# Fitting a Helical Minibinder to a DUF3426 Domain Protein

A phenylalanine sits on a loop just past a helix of the target, a DUF3426 domain-containing protein from a Porticoccaceae bacterium. Both helices of a 71-residue minibinder meet this ring, and the interface extends along the target's helix and across its strands.

Target sequence: MKSVLEKVFHGALYGLGFGIIVGGIFYYLTNRLSNEAMSQFSTAPDAVEISSHRKLERDGKLLILGELKNTSDDDARGIWVTVDLYLDNEFVKQCEESVRGTLAPGESRNVEISCGGGCKNNPIVEHDTYEIFITSY

Starting binder: DSMIQFLIRVIKKFKKIIEFLQKNIKRLEKGLGPKGKRRLKELKKKLEMAKNYLKIFIILLYIYINIIPNA

Here is the predicted structure of the unmutated complex.
């Protein structure tokens, strides 16, 4: 009886010690892996919004002007903005532009997306509507 | 339990990232210019990376709940 109680007590102590060590390693590695994983993705999907946009034709060029705002608490980088042009609800052209540098939390920035013109091998295509969205980080 | 809630938050974040990448890959596939092809390749690479991280964190949650119950 006494020998069985001592063996149970020592087994419980080793189990508790093993659990603390394994749990500690698990916490450390899980937190480290999470930080590394998050660093591979620069902006949360809904962190940057397009607060306003309009179309402008100037000097034979078609531009889509947008205002971006970082509504998150983190820096946003690697931002790409895409414009789809449509004629009679049919896709006719896609335009894209990157936003240089980093948007700080709460920062707004203007972006110009070139959608044609300025050279003869990239003419302005006929269209009636457009869509604008953020496509990358 | 704070670890469970932490892992659930990370899993939810990666699910949102995957949905965003999938949506934008679909959007970019219709405009296949030279810049678009490179960006599409980069987005597909990031999508696979995000799927792998999601799988890892789901496994970590399983381990924590079922294999290390009293750690």
């Amino acid at each position: 009886m006494k020998s069985v109680l001592e063996k149970v007590f020592h087994g419980a102590l080793y189990g508790l010690g093993f659990g603390i060590i394994v749990g500690g390693i698990f916490y450390y590695l899980t937190n480290r892996l999470s930080n590394e994983a998050m660093s591979q993705f620069s902006t949360a999907p809904d962190a940057v919004e397009i607060s306003s946009h309009r179309k402008l034709e100037r000097d034979g060029k078609l531009l889509i002007l947008g205002e971006l705002k970082n509504t998150s608490d983190d820096d946003a980088r690697g931002i790409w903005v895409t414009v789809d042009l449509y004629l009679d609800n049919e896709f006719v052209k896609q335009c894209e532009e990157s936003v240089r540098g980093t948007l700080a939390p709460g920062e707004s920035r203007n972006v110009e997306i070139s959608c044609g013109g300025g050279c003869k091998n990239n003419p302005i295509v006929e269209h009636d509507t457009y869509e604008i969205f953020i496509t990358s980080y | 339990d704070s670890m469970i809630q932490f892992l659930i938050r990370v899993i939810k974040k990666f699910k949102k990232i995957i949905e965003f990448l999938q949506k934008n890959i679909k959007r970019l596939e219709k405009g296949l210019g030279p810049k678009g092809k490179r960006r599409l390749k980069e987005l597909k690479k990031k999508l696979e990376m995000a799927k792998n991280y999601l799988k890892i964190f789901i496994i970590l949650l399983y381990i924590y709940i079922n294999i290390i119950p009293n750690a």

All structures and outcomes here come from computation, and none from measurement. Each trial makes one substitution in the baseline, the best design so far, and is judged against it.

## Trial 1: Arginine 39 to glutamine

Problem: Arg39, in the binder's second helix, lies against target Trp80, forms a salt bridge with Glu96 and hydrogen-bonds to Thr135. Does glutamine make a better, worse or equivalent predicted binder?

Solution: Equivalent, so the baseline stands. Glutamine touches target Trp80 and Thr135, while binder Phe20 gains contact with target Thr135 and Ser136. That packing may offset the lost salt bridge.

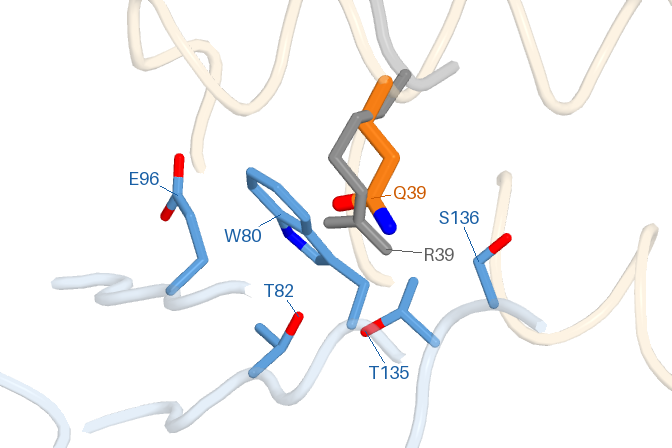
Arginine 39 (gray) to glutamine (orange), with target Trp80, Glu96 and Thr135 among the residues in blue. The close-ups each come from a single predicted structure, whose polar contacts are dashed; the text counts only contacts that most of the models share.

## Trial 2: Phenylalanine 57 to aspartate

Problem: Phe57, in the binder's second helix, covers Leu33, Ser34 and Ala37 of the target helix. Is aspartate predicted to be affinity-enhancing, affinity-reducing or affinity-neutral?

Solution: Affinity-reducing, in the model. Aspartate hydrogen-bonds to target Ser34 but gives up the packing. A short, charged side chain probably suits this largely nonpolar patch poorly.

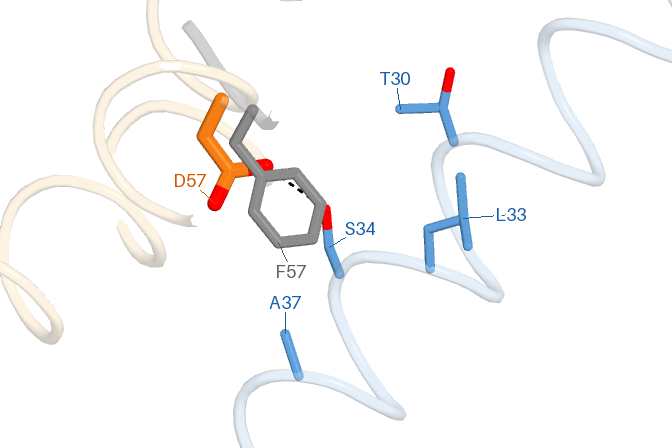
Phenylalanine 57 to aspartate, beside target Leu33, Ser34 and Ala37.

## Trial 3: Isoleucine 68 to lysine

Problem: Ile68, in a loop at the binder's end, touches target Phe26. Is modelled binding tighter or looser with lysine?

Solution: Neither, really. Lysine finds no lasting partner, but other binder residues also cover target Phe26, which may make this contact dispensable.

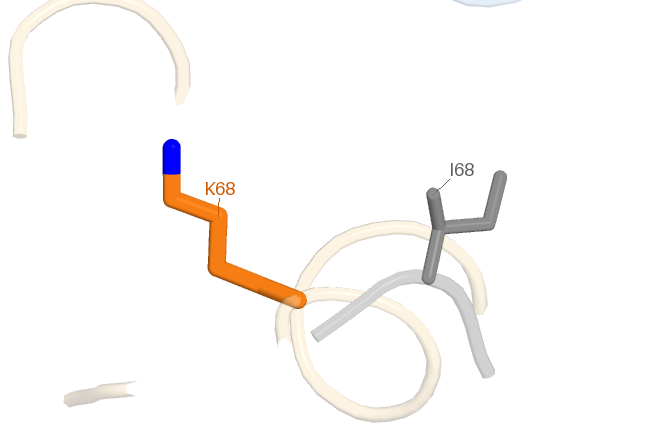
Isoleucine 68 to lysine, with the old binder overlaid on the new pose and no target residue near enough to draw.

## Trial 4: Lysine 46 to isoleucine

Problem: Lys46, in the binder's second helix, hydrogen-bonds to the backbone of target Tyr137. Would isoleucine be a gain or a loss for predicted binding?

Solution: A loss. Isoleucine settles against target Ala37 and Phe41, but its side chain cannot hydrogen-bond, and the new packing apparently fails to compensate.

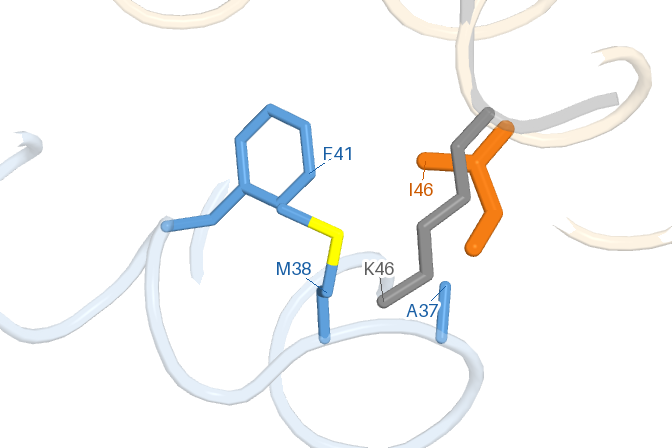
Lysine 46 to isoleucine near target Ala37, Met38 and Phe41, with the old binder overlaid on the new pose.

## Trial 5: Leucine 21 to tyrosine

Problem: Leu21, in the binder's first helix, only grazes target Phe41. With tyrosine, should we expect a better, worse or equivalent binder?

Solution: A better binder, by prediction, and Tyr21 joins the baseline. It rests against target Phe41 and Ser136 and hydrogen-bonds to the backbone of Tyr137. Binder Phe20 also gains contact with target Thr135 and Ser136. The longer ring likely fills space that leucine leaves open, while bringing a hydroxyl within reach of the backbone.

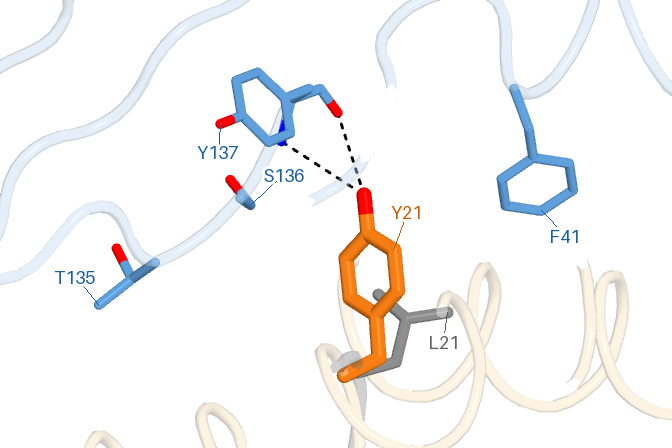
Leucine 21 to tyrosine, with target Phe41, Ser136 and Tyr137.

## Trial 6: Leucine 43 to histidine

Problem: Leu43, in the binder's second helix, leans on Ser136 in a target strand. Does histidine enhance, reduce or preserve computed affinity?

Solution: It reduces computed affinity. Histidine hydrogen-bonds to the backbone of target Thr135, but target Ser136 loses both the leucine packing and a hydrogen bond with binder Arg39. The polar ring may disturb more than it adds.

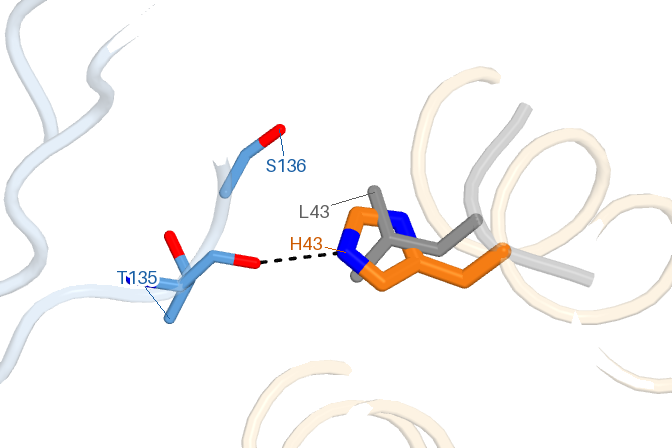
Leucine 43 to histidine, beside target Thr135 and Ser136.

## Trial 7: Arginine 39 to lysine

Problem: Binder Arg39 now touches target Trp80, pairs with Glu96 and hydrogen-bonds to Thr135 and Ser136. Is predicted binding tighter or looser with lysine?

Solution: Looser, the model says. Lysine keeps target Trp80 and Ser136 but loses Glu96 and Thr135, probably because one amino group cannot span as many partners as arginine's broad tip. Glutamine loses the salt bridge without penalty on the earlier baseline, so that bridge alone is an incomplete explanation.

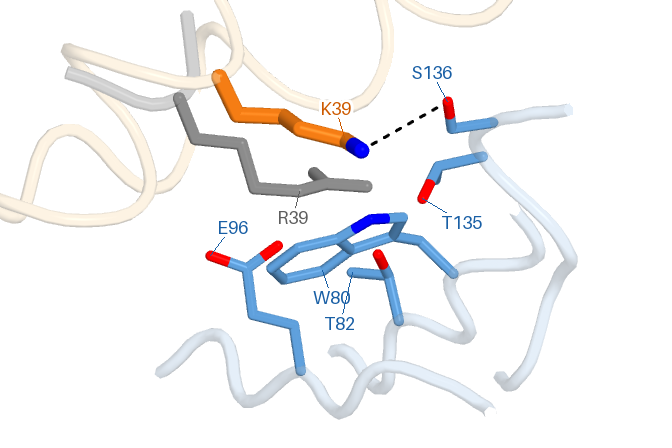
Arginine 39 to lysine, with target Trp80, Glu96, Thr135 and Ser136.

## Trial 8: Leucine 60 to lysine

Problem: Leu60, in the binder's second helix, sits against target Phe26 and Thr30. Would lysine be a gain or a loss for modelled binding?

Solution: Neither one. Lysine hydrogen-bonds to target Asn31 and Ser34, and binder Lys13 and Ile56 gain contacts. These may balance the packing lost here and at binder Met3.

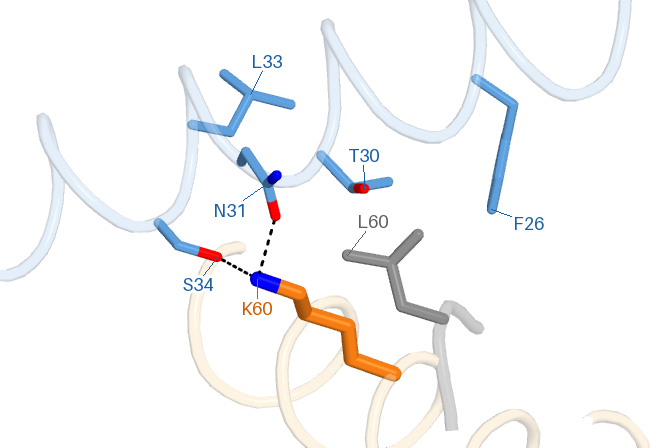
Leucine 60 to lysine, with target Phe26, Thr30, Asn31 and Ser34.

## Trial 9: Tyrosine 64 to isoleucine

Problem: Tyr64, late in the binder's second helix, contacts target Phe26. Is the isoleucine version predicted to bind better, worse or equivalently?

Solution: Equivalently. Isoleucine meets target Phe26 and Tyr27, suggesting that a nonpolar side chain can serve here without a ring.

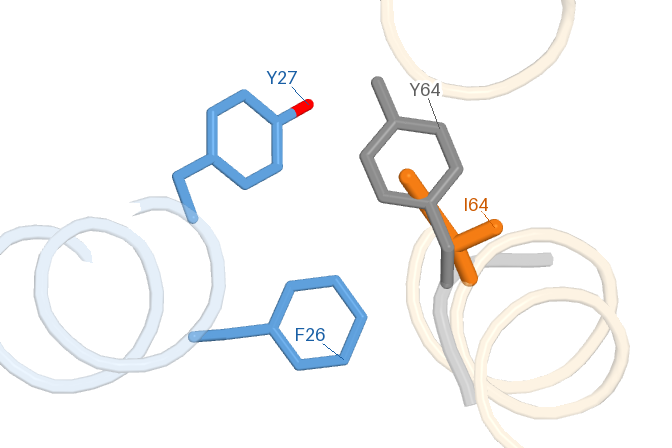
Tyrosine 64 to isoleucine, beside target Phe26 and Tyr27.

## Trial 10: Leucine 60 to serine

Problem: Binder Leu60 still covers target Phe26 and Thr30. In the model, is serine affinity-enhancing, affinity-reducing or affinity-neutral?

Solution: Affinity-reducing, as computed. Serine hardly reaches either residue, and binder Arg39 loses its bond to target Ser136. Since lysine is tolerated, this position seems to need enough length to engage the target helix.

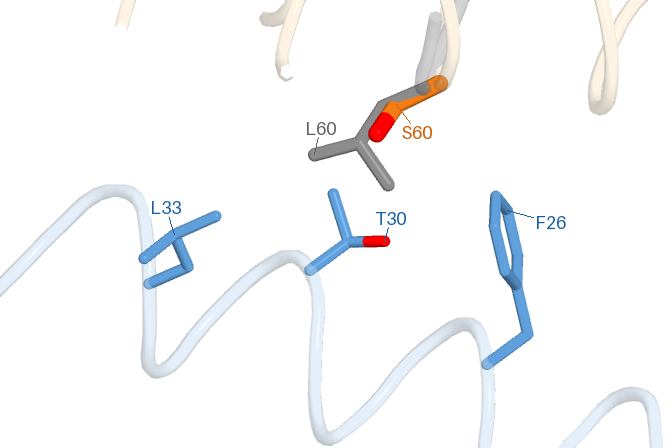
Leucine 60 to serine, with target Phe26, Thr30 and Leu33.

## Trial 11: Alanine 50 to tyrosine

Problem: Ala50, in the binder's second helix, touches target Phe41. Should we expect tighter or looser binding with tyrosine?

Solution: Looser, by prediction. The new ring contacts target Phe41, but binder Ile17 and Tyr21 no longer do. The added bulk probably crowds out these neighbours.

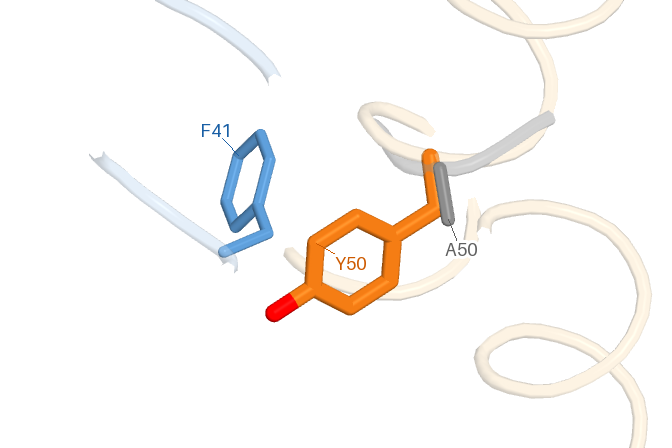
Alanine 50 to tyrosine, beside target Phe41.

## Trial 12: Phenylalanine 57 to histidine

Problem: Binder Phe57 lies across target Leu33, Ser34 and Ala37. Would histidine be a predicted gain or loss for binding?

Solution: Neither. Histidine both rests on and hydrogen-bonds to target Ser34, while binder Tyr64 adds bonds to target Thr30 and the Phe26 backbone. Unlike aspartate, histidine offers a mostly uncharged ring, which may explain the tolerance.

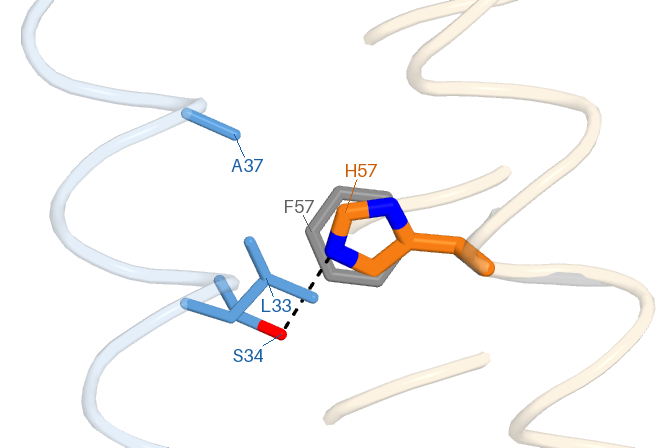
Phenylalanine 57 to histidine, with target Leu33, Ser34 and Ala37.

## Trial 13: Asparagine 66 to glutamate

Problem: Asn66, in the binder's second helix, has no stable contact with the target. Does glutamate give a better, worse or equivalent modelled binder?

Solution: Equivalent. Glutamate also stays clear of the target, so its charge presumably matters little.

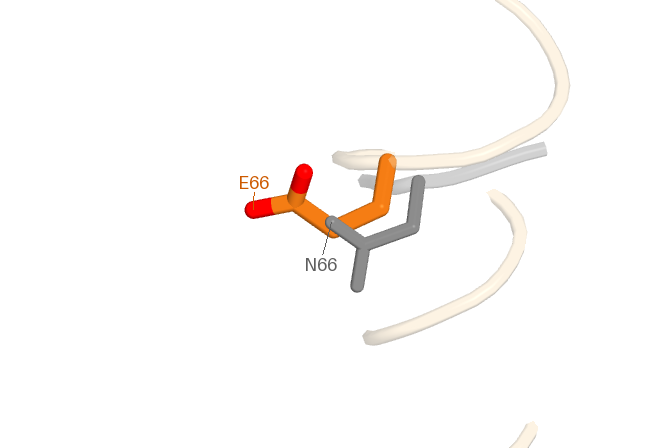
Asparagine 66 to glutamate, with no target residue near enough to show.

## Trial 14: Isoleucine 56 to glutamate

Problem: Ile56, in the binder's second helix, just brushes target Leu33. Would you class glutamate as enhancing, reducing or neutral for predicted affinity?

Solution: Enhancing, and Glu56 is carried forward with Tyr21. Both Glu56 and binder Tyr53 now pack against target Leu33. Glutamate's carbon stem may supply contact while its charge stays in water, though these small changes do not fully explain the improvement.

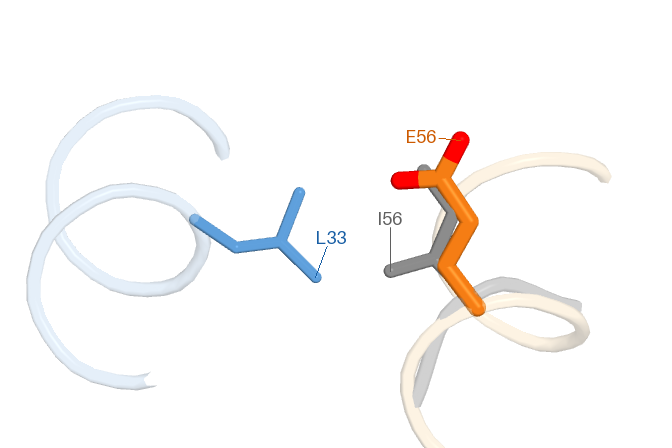
Isoleucine 56 to glutamate, beside target Leu33.

## Trial 15: Lysine 15 to glutamine

Problem: Lys15, in the binder's first helix, has no regular partner on the target. Does glutamine tighten or loosen computed binding?

Solution: Neither, really. Glutamine finds no partner either, suggesting that the interface does not need this charge.

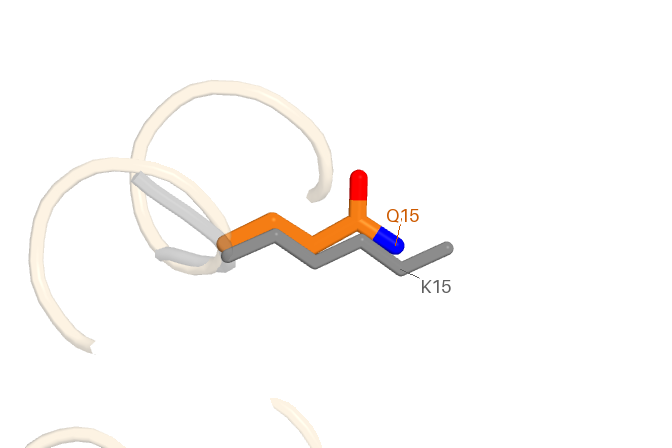
Lysine 15 to glutamine, with no target residue in drawing range.

## Trial 16: Lysine 35 to serine

Problem: Lys35, early in the binder's second helix, makes marginal contact with target Glu96. Is serine a gain or a loss for predicted binding?

Solution: Neither one. Serine's contact is just as faint. Despite their opposite charges, the lysine and glutamate apparently contribute little as a pair.

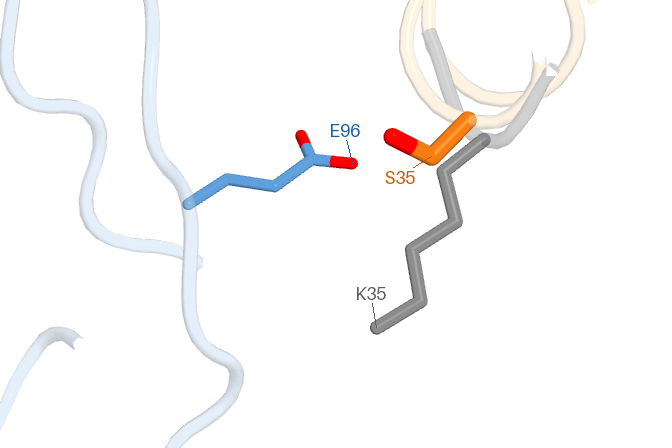
Lysine 35 to serine, near target Glu96.

## Trial 17: Lysine 45 to valine

Problem: Lys45, in the binder's second helix, makes no lasting target contact. Is the predicted binder better, worse or equivalent with valine?

Solution: Equivalent, probably because valine also stays off the interface. Binder Tyr64 gains a hydrogen bond to target Tyr27, without evident benefit.

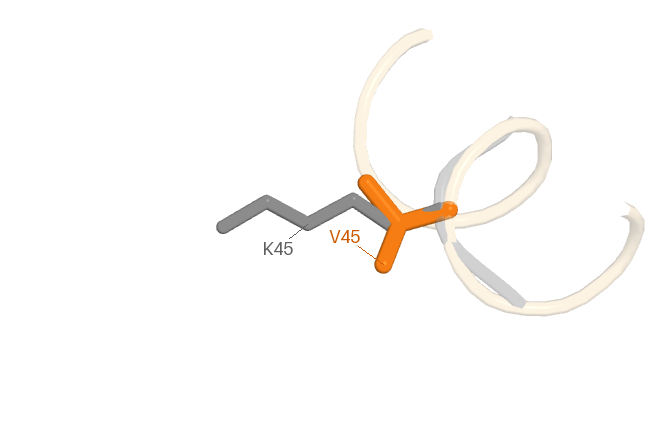
Lysine 45 to valine, with no target residue close enough to appear.

## Trial 18: Phenylalanine 20 to methionine

Problem: Phe20, in the binder's first helix, spans target Pro45 and the stretch from Ile134 to Tyr137. Is methionine expected to be affinity-enhancing, affinity-reducing or affinity-neutral?

Solution: Affinity-reducing, in the model. Methionine retains only target Pro45 and Tyr137. Binder Tyr21 also loses target Ser136, and binder Lys46 shifts its hydrogen bond from the backbone of target Tyr137 to that of Gln40. The broad, rigid ring likely organises this region better than a flexible chain.

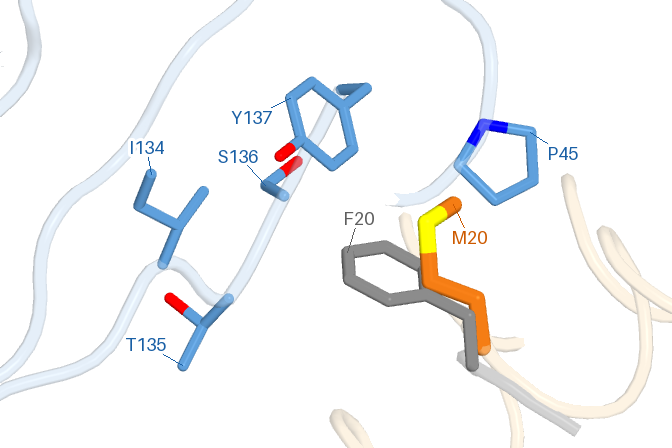
Phenylalanine 20 to methionine, with target Pro45 and Ile134 through Tyr137.

## The resulting design

The best design combines leucine 21 to tyrosine with isoleucine 56 to glutamate. It ranks far above the start, and its interface is predicted with confidence.

Final binder: DSMIQFLIRVIKKFKKIIEFYQKNIKRLEKGLGPKGKRRLKELKKKLEMAKNYLKEFIILLYIYINIIPNA

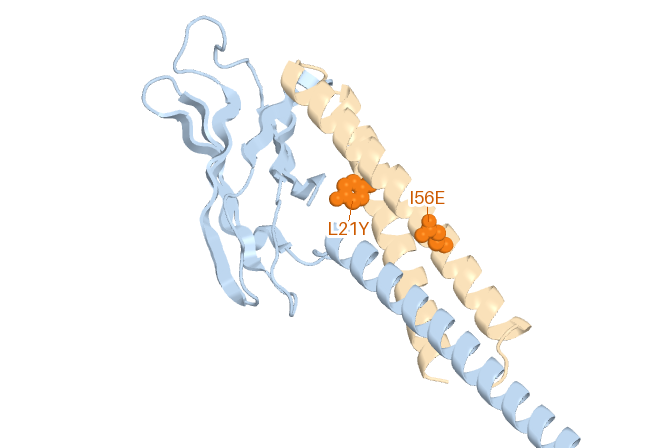
The final complex, with the target pale blue, the binder pale orange and the changed side chains, Tyr21 and Glu56, as orange spheres.

## What this target wants from a binder

The predictions favor a close fit around target Phe41 and Thr135 through Tyr137. On the binder, that means aromatic rings at Phe20 and Tyr21, nonpolar Leu43 and small Ala50, with Tyr21 and Lys46 hydrogen-bonding to the target backbone. At binder position 39, arginine is favored over lysine, although glutamine is tolerated in the starting design.

Along the target helix, the predictions favor glutamate over isoleucine at binder position 56, a ring at 57, and leucine or lysine at 60. Binder positions 64 and 68, like those off the interface, accept the substitutions tried.

The changes to avoid in the binder, as modelled, are aspartate at 57, serine at 60, histidine at 43, a bulky ring at 50, and removal of the ring at 20 or the hydrogen-bond donor at 46.